A binder for this site on the STAS/SEC14 domain-containing protein from Adhaeribacter has to cover a largely helical surface where nonpolar side chains lie among charges of both signs. It must bury the nonpolar groups without leaving the charged ones short of water or a partner. All structures and outcomes here are model-based predictions, untested by experiment.

Target sequence: MLVFEIETVEFEHHPDFKILELRWIKVIEPHSWEILVPKLIEVGNSYQIESIIFDASYAEIQPSIQVVQQLPLSTYIKRLSAILSLKKIARVASGSSTYDQLVQDQYTSGMPANPGIEFKNFEHRYAAIDWVTGKAKLS

Starting binder, a 114-residue nanobody: QVQLQESGGGLVQAGGSLRLSCAASGSISSIDSAGWYRQAPGKQREFVAISFGSSVTSAGSVKGRFTISRDNAKNTVYLQMNSLEPEDTAVYYCNVLANDHLYWGQGTQVTVSA

In silico complex, binder last:
Amino acid sequence: MLVFEIETVEFEHHPDFKILELRWIKVIEPHSWEILVPKLIEVGNSYQIESIIFDASYAEIQPSIQVVQQLPLSTYIKRLSAILSLKKIARVASGSSTYDQLVQDQYTSGMPANPGIEFKNFEHRYAAIDWVTGKAKLS
Amino acid sequence: QVQLQESGGGLVQAGGSLRLSCAASGSISSIDSAGWYRQAPGKQREFVAISFGSSVTSAGSVKGRFTISRDNAKNTVYLQMNSLEPEDTAVYYCNVLANDHLYWGQGTQVTVSA
């Protein structure tokens, strides 16, 4: 069920496993993080979300490395600790290895301040889903 | 070490207004973001509002009635609460992200009588 959208991003709620999926569907606009973080916290707490999936695999255009290097993305990730029920964050790769490595490094740098939250990076959405659900549904 | 002290709570009649304050003290280099949460007796703590960068947002149940703001010069966060209802009765907690850590206050009681 879609619970929030802008032109470039969708939030999809999967209630059976308390998953919130943030999916880039066009260009990844770095300035949108100032809008997305407060909204993730609002929605994440409203639905008592336990897992977030950041899915970059549908994105049409990734920002330049220089733009990404100037983002305080690690600060944005640390703030997600304000989602009281959050336990897991998964990121699905965009297909740009340079962009993915830089963003992954910032996610990892942000995660040490959140001792109760695990982070993993995935090449494919199916692997992210398996991880956040504990694979109990795949037997 | 950062310490947060909430104030401005109390007893108010339905339809009334209160302004909560959250003063941050201690070794603070900057406040990156701030939020308000509340917990009614027997319920889980729930989100009320957040200020992050130039953006603010609030929970749907308080939208249009509650407004978060910050005064970074005073290291203080505010929650303006208007059109209060008995269902707003709770302990209100602030939090701030500062010095790479998320700090929580001890809470202030708000009681709204019919």

Residues are numbered sequentially along each chain, not by an antibody scheme. Replacements are always in the binder, and each mutant is built on and compared with the best design so far.

## Mutant 1: F52H/T57D

In CDR2, Phe52 packs against target Glu34, Val37, Pro38, Tyr76 and Arg79, while Thr57 touches target Pro38 and hydrogen-bonds to Glu42. F52H/T57D is expected to weaken binding. No reliable pose emerges. Histidine may be too polar for this patch and aspartate may repel Glu42, but the effects cannot be separated.

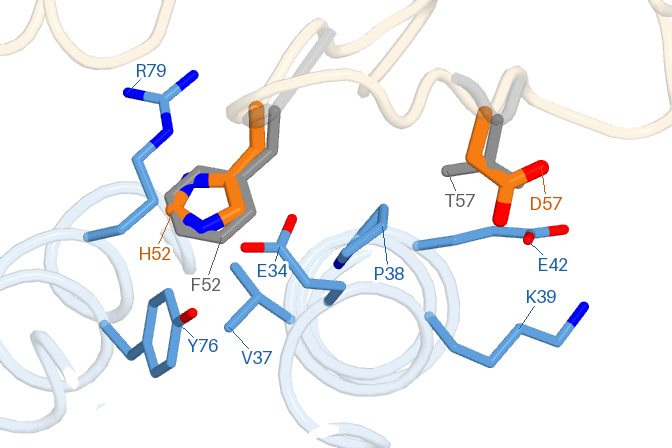
F52H/T57D near target Glu34, Pro38, Glu42 and Arg79, with old side chains gray, new ones orange and target residues blue. Throughout, dashed lines are the polar contacts of just the one model drawn; some don't hold up in repeat predictions, and the text doesn't count them.

## Mutant 2: I50M/F52L/S55D/L97Y

Ile50 contacts target Pro38, Ile41 and Arg79, near the patch covered by Phe52. Ser55 hydrogen-bonds to the backbone of target Glu34, and Leu97 in CDR3 rests on target Arg79. These replacements are predicted to be highly detrimental to binding. The binder's placement becomes uncertain, possibly because three side chains around Arg79 change shape at once.

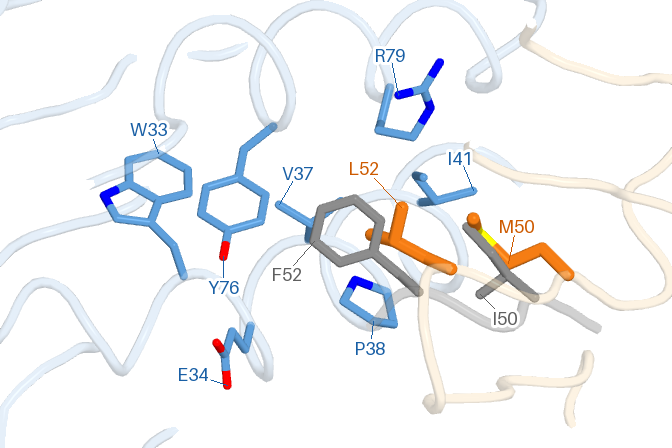
F52L and I50M with target Val37, Pro38, Ile41, Tyr76 and Arg79.

## Mutant 3: S33D/T57S

Ser33 in CDR1 packs against and hydrogen-bonds to target Arg79, and Thr57 bonds to target Glu42. S33D/T57S leaves predicted engagement comparable to that of the starting design, which is retained. Asp33 touches Arg79 without the hydrogen bond, while Ser57 keeps its bond to Glu42 and packs against it. Ile50 loses target Arg79 and Leu102 loses target Ser81, so small gains and losses may cancel.

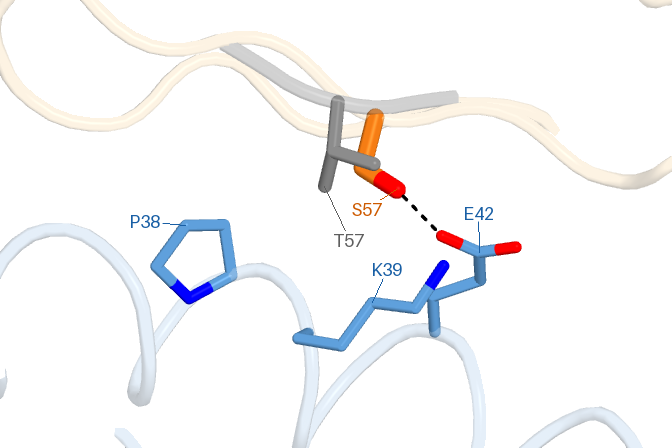
T57S with target Pro38, Lys39 and Glu42.

## Mutant 4: I50E/S58H

Ile50 lies against target Pro38, Ile41 and Arg79, whereas Ser58 only grazes target Glu42. For I50E/S58H, we would expect much weaker binding. The model settles on no dependable pose. Burying a carboxylate against proline and isoleucine is a plausible cause, though His58 may contribute.

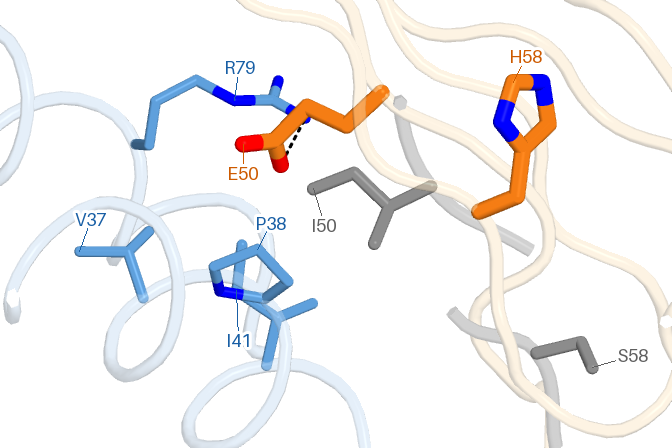
I50E/S58H with target Val37, Pro38, Ile41 and Arg79.

## Mutant 5: I50L

This replacement moves the branch point of Ile50, which touches target Pro38, Ile41 and Arg79. With I50L, the binder is expected to bind less tightly. Leu50 keeps Pro38 and Ile41 but loses Arg79, and Ser55 loses its bond to the backbone of target Glu34. Because the two residues are similarly hydrophobic, shape probably matters here.

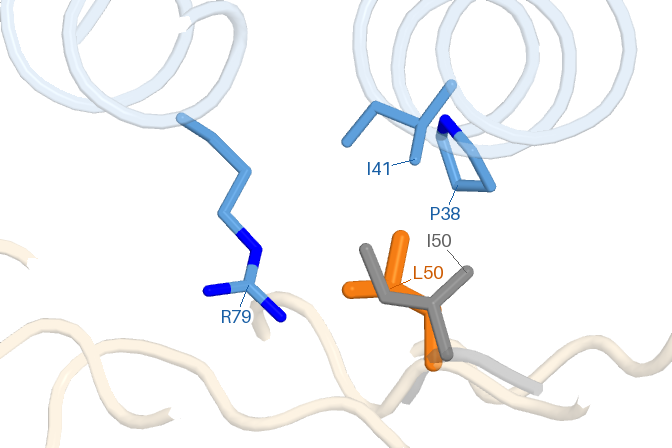
I50L with target Pro38, Ile41 and Arg79.

## Mutant 6: S33D/A34G/S54G/S55Y

Ser33 and the backbone of Ala34 both hydrogen-bond to target Arg79. Ser54 brushes target Glu34, and Ser55 bonds to that residue's backbone. The predicted outcome is a gain, and all four replacements are carried forward.

Asp33 forms a salt bridge with Arg79, and Tyr55 packs against target Ile35 and Pro38. Gly34 makes only marginal contact and Gly54 no persistent one. Thr57 adds packing against target Glu42, while Ile50 loses Arg79. The charge pair and added aromatic surface could explain the gain, but no replacement is isolated.

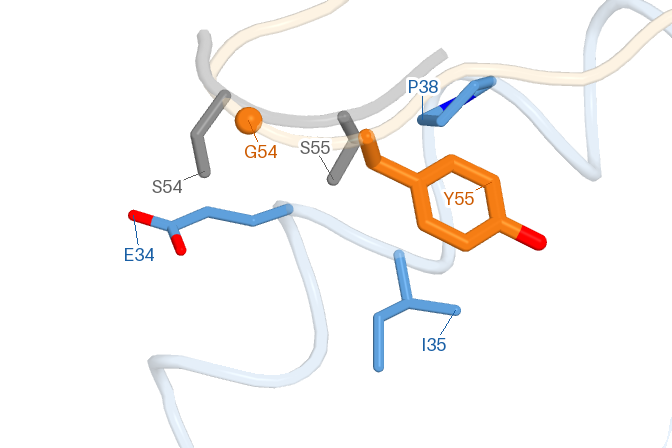
S55Y and S54G with target Glu34, Ile35 and Pro38.

## Mutant 7: L97D

Leu97 now packs against target Thr75 and Arg79. L97D is expected to weaken binding greatly. Asp97 forms a salt bridge with Arg79 but loses Thr75. The charge pair apparently cannot repay the lost nonpolar packing and the cost of desolvating a carboxylate.

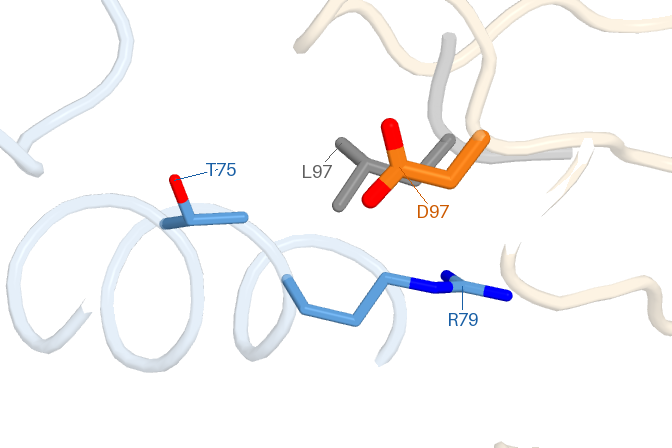
L97D with target Thr75 and Arg79.

## Mutant 8: N95F

Asn95 in CDR3 hydrogen-bonds to target Arg79. Applied to this binder, N95F is predicted to be very detrimental. No well-defined complex results. Phenylalanine cannot supply that bond, and its ring may crowd the arginine.

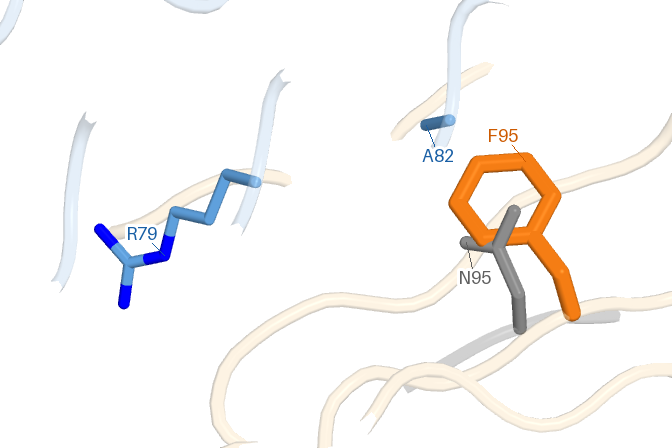
N95F with target Arg79 and Ala82.

## Mutant 9: T57P

Thr57 packs against target Pro38 and Glu42 and hydrogen-bonds to the latter. T57P sharply reduces predicted engagement, leaving the pose uncertain. Proline has neither a hydroxyl nor a backbone NH to donate, and may also distort CDR2.

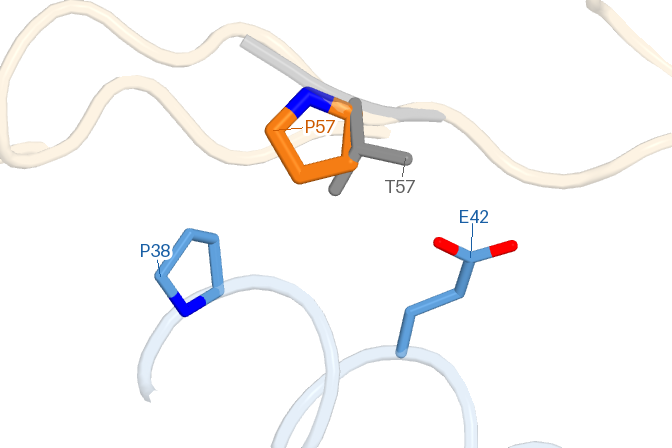
T57P, laid onto the earlier design's pose, with target Pro38 and Glu42.

## Mutant 10: V56T/S58Y

Val56 has no lasting contact with the target, and Ser58 only skims target Glu42. For V56T/S58Y, we would expect stronger binding, and both replacements are kept. Thr56 and Tyr58 are just as peripheral as the residues they replace, so the contacts do not explain the gain.

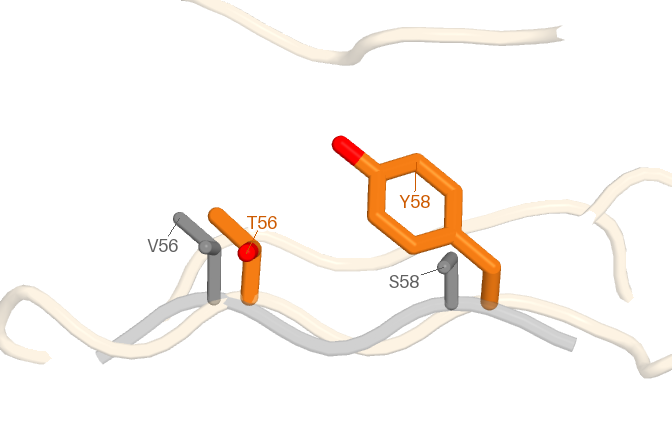
S58Y and V56T, with no target residue close enough to be drawn.

## Mutant 11: I28V/G34A/Y55F/T57D

Ile28 makes no regular target contact, and Gly34 grazes target Arg79. Tyr55 now packs against target Glu34 and Ile35, and Thr57 bonds to target Glu42. With these replacements, the binder is expected to bind far less tightly. Its position cannot be assigned reliably. As in mutant 1, Asp57 may repel Glu42, but it is again accompanied by other changes.

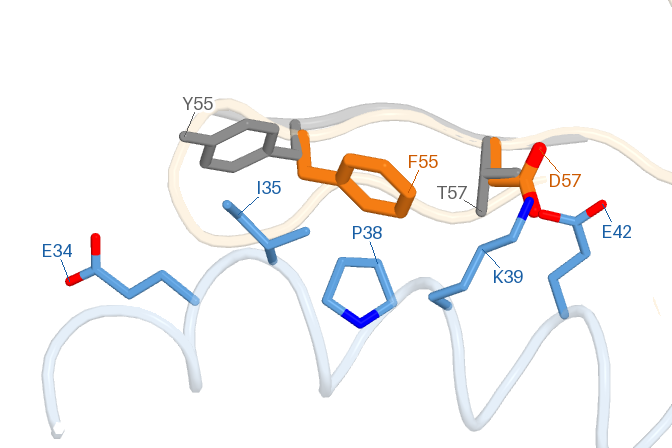
T57D and Y55F, laid onto the earlier design's pose, with target Glu34, Ile35, Pro38 and Glu42.

## Mutant 12: Y55E

Tyr55 covers target Glu34 and Ile35. The predicted outcome for Y55E is a large loss. Glu55 gives up both contacts and touches only target Pro38. Removing the ring while placing a negative charge near Glu34 probably accounts for this.

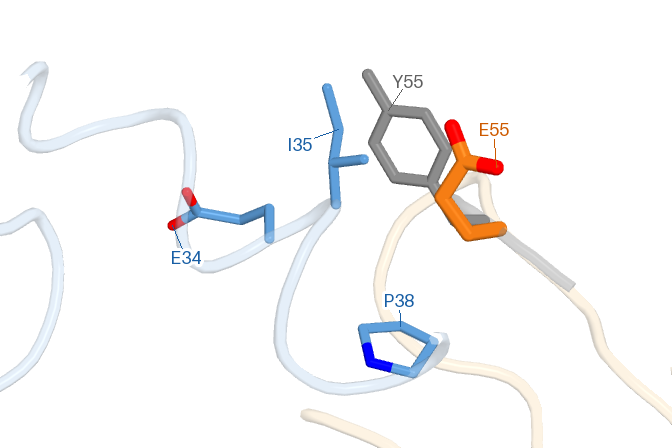
Y55E with target Glu34, Ile35 and Pro38.

## Mutant 13: L97D

This replacement recurs in the design containing Thr56 and Tyr58, where Leu97 still contacts target Thr75 and Arg79. L97D is again expected to weaken binding greatly. Asp97 touches Arg79 without a salt bridge, and Leu102 loses its contact with that arginine. Both backgrounds suggest that position 97 needs nonpolar packing more than a complementary charge.

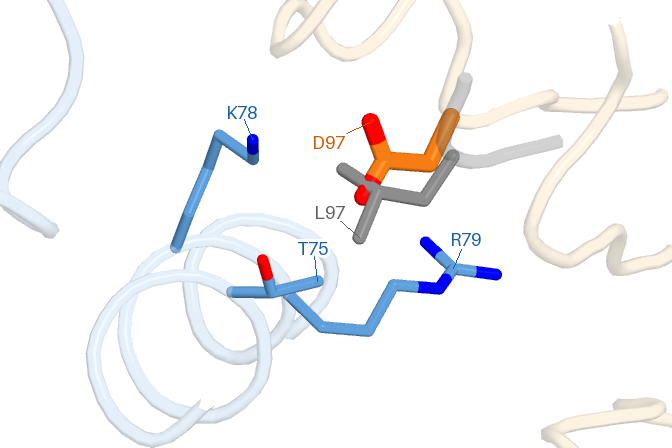
L97D with target Thr75, Lys78 and Arg79.

## Mutant 14: T57S

Thr57 sits against target Pro38 and Glu42, hydrogen-bonding to the glutamate. T57S is predicted to be beneficial and is carried forward. Ser57 makes the same contacts, so they offer no clear explanation. Losing the methyl group may ease the fit, although the neutral result alongside S33D in mutant 3 suggests that any benefit depends on context.

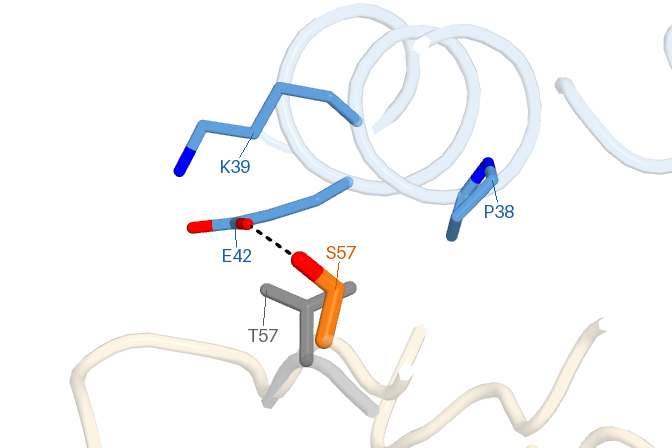
T57S with target Pro38, Lys39 and Glu42.

## Mutant 15: S57N

Ser57 touches target Pro38 and Glu42 and bonds to the latter. S57N greatly reduces predicted engagement. Asn57 preserves these interactions and even adds contact with target Lys39, so lost contacts are not the cause. The larger amide may fit less comfortably than a small hydroxyl side chain.

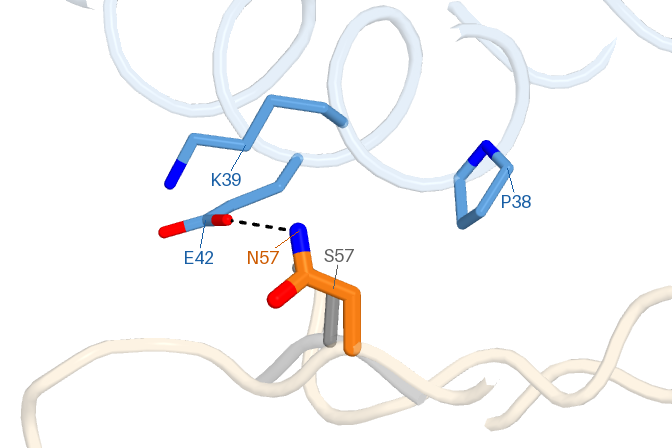
S57N with target Pro38, Lys39 and Glu42.

## Mutant 16: D33I/I50V/S57R/L97I

Asp33 pairs with target Arg79, Ile50 packs against target Pro38 and Ile41, Ser57 bonds to target Glu42, and Leu97 contacts target Thr75 and Arg79. For this mutant, we would expect much weaker binding. No trustworthy pose is found. The salt bridge from position 33 becomes impossible and Arg57 may be too bulky, but no single replacement can be blamed.

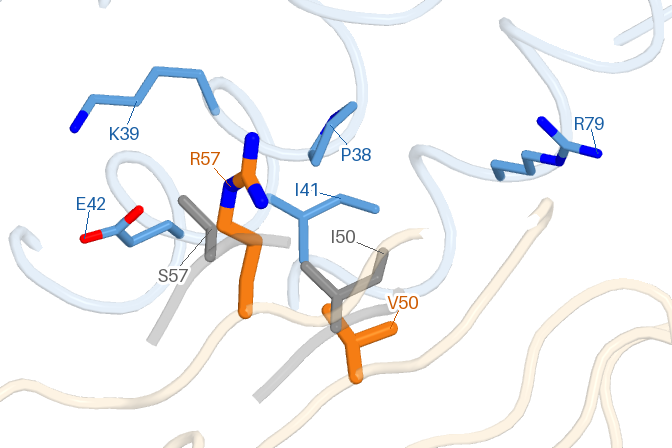
S57R and I50V with target Pro38, Ile41, Glu42 and Arg79.

## Mutant 17: G34M

Gly34 makes only glancing contact with target Arg79. With G34M, the binder is expected to bind far less tightly. Met34 gains no stable target contact, while Tyr37 loses packing against target Ala82, Ile50 against Pro38 and Ser57 against Glu42. These scattered losses suggest that the long side chain shifts the binding face.

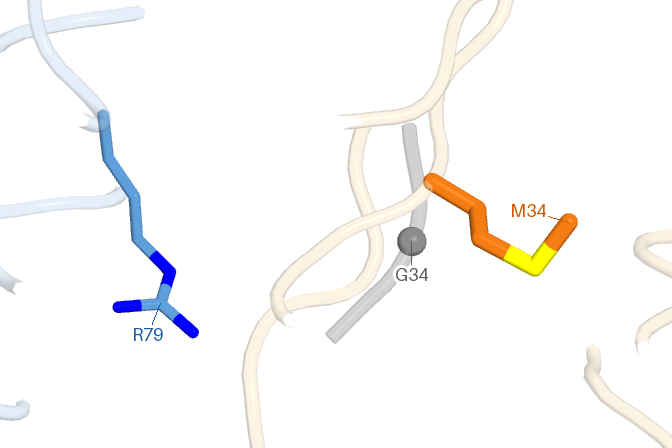
G34M with target Arg79.

## The final design

Mutant 14 is the best design overall, carrying S33D/A34G/S54G/S55Y/V56T/T57S/S58Y. Its interface is modelled with confidence, and its predicted binding is far better than that of the starting design.

Final sequence: QVQLQESGGGLVQAGGSLRLSCAASGSISSIDDGGWYRQAPGKQREFVAISFGGYTSYAGSVKGRFTISRDNAKNTVYLQMNSLEPEDTAVYYCNVLANDHLYWGQGTQVTVSA

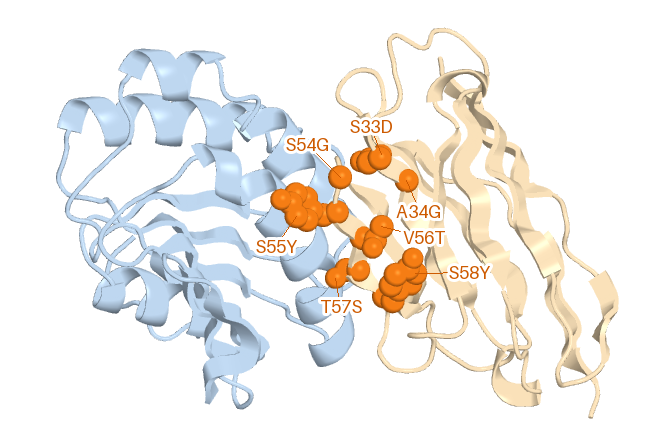
The final complex, with the target pale blue, the binder pale orange and side chains that differ from the start as orange spheres.

## What the target wants from a binder

The predictions favor mixed chemistry around target Arg79: a salt bridge from binder Asp33, a hydrogen bond from Asn95, and nonpolar packing from Phe52, Leu97 and Leu102. Along the target helix from Glu34 to Glu42, they favor isoleucine at binder position 50, aromatic rings at 52 and 55, and a small hydroxyl side chain at 57. Binder position 34 appears to need a small residue. The support for Asp33 and Phe52 comes only from contacts and combined replacements.

Other modelled contacts come from binder positions that are never varied. Phe47 covers target Ile41, Glu42 and Asn45, while Tyr37, Arg45 and Trp104 pack around target Leu84. Asp100 hydrogen-bonds to target Thr75 and Lys78, and Lys63 pairs with target Glu42, though it lies near the like-charged Lys39.

The predictions disfavor acidic residues at binder positions 55 and 97, and probably at 50 and 57. They also disfavor leucine at 50, proline or asparagine at 57, and bulky replacements at 34 or 95. On this surface, an added contact or salt bridge does not by itself imply stronger predicted binding.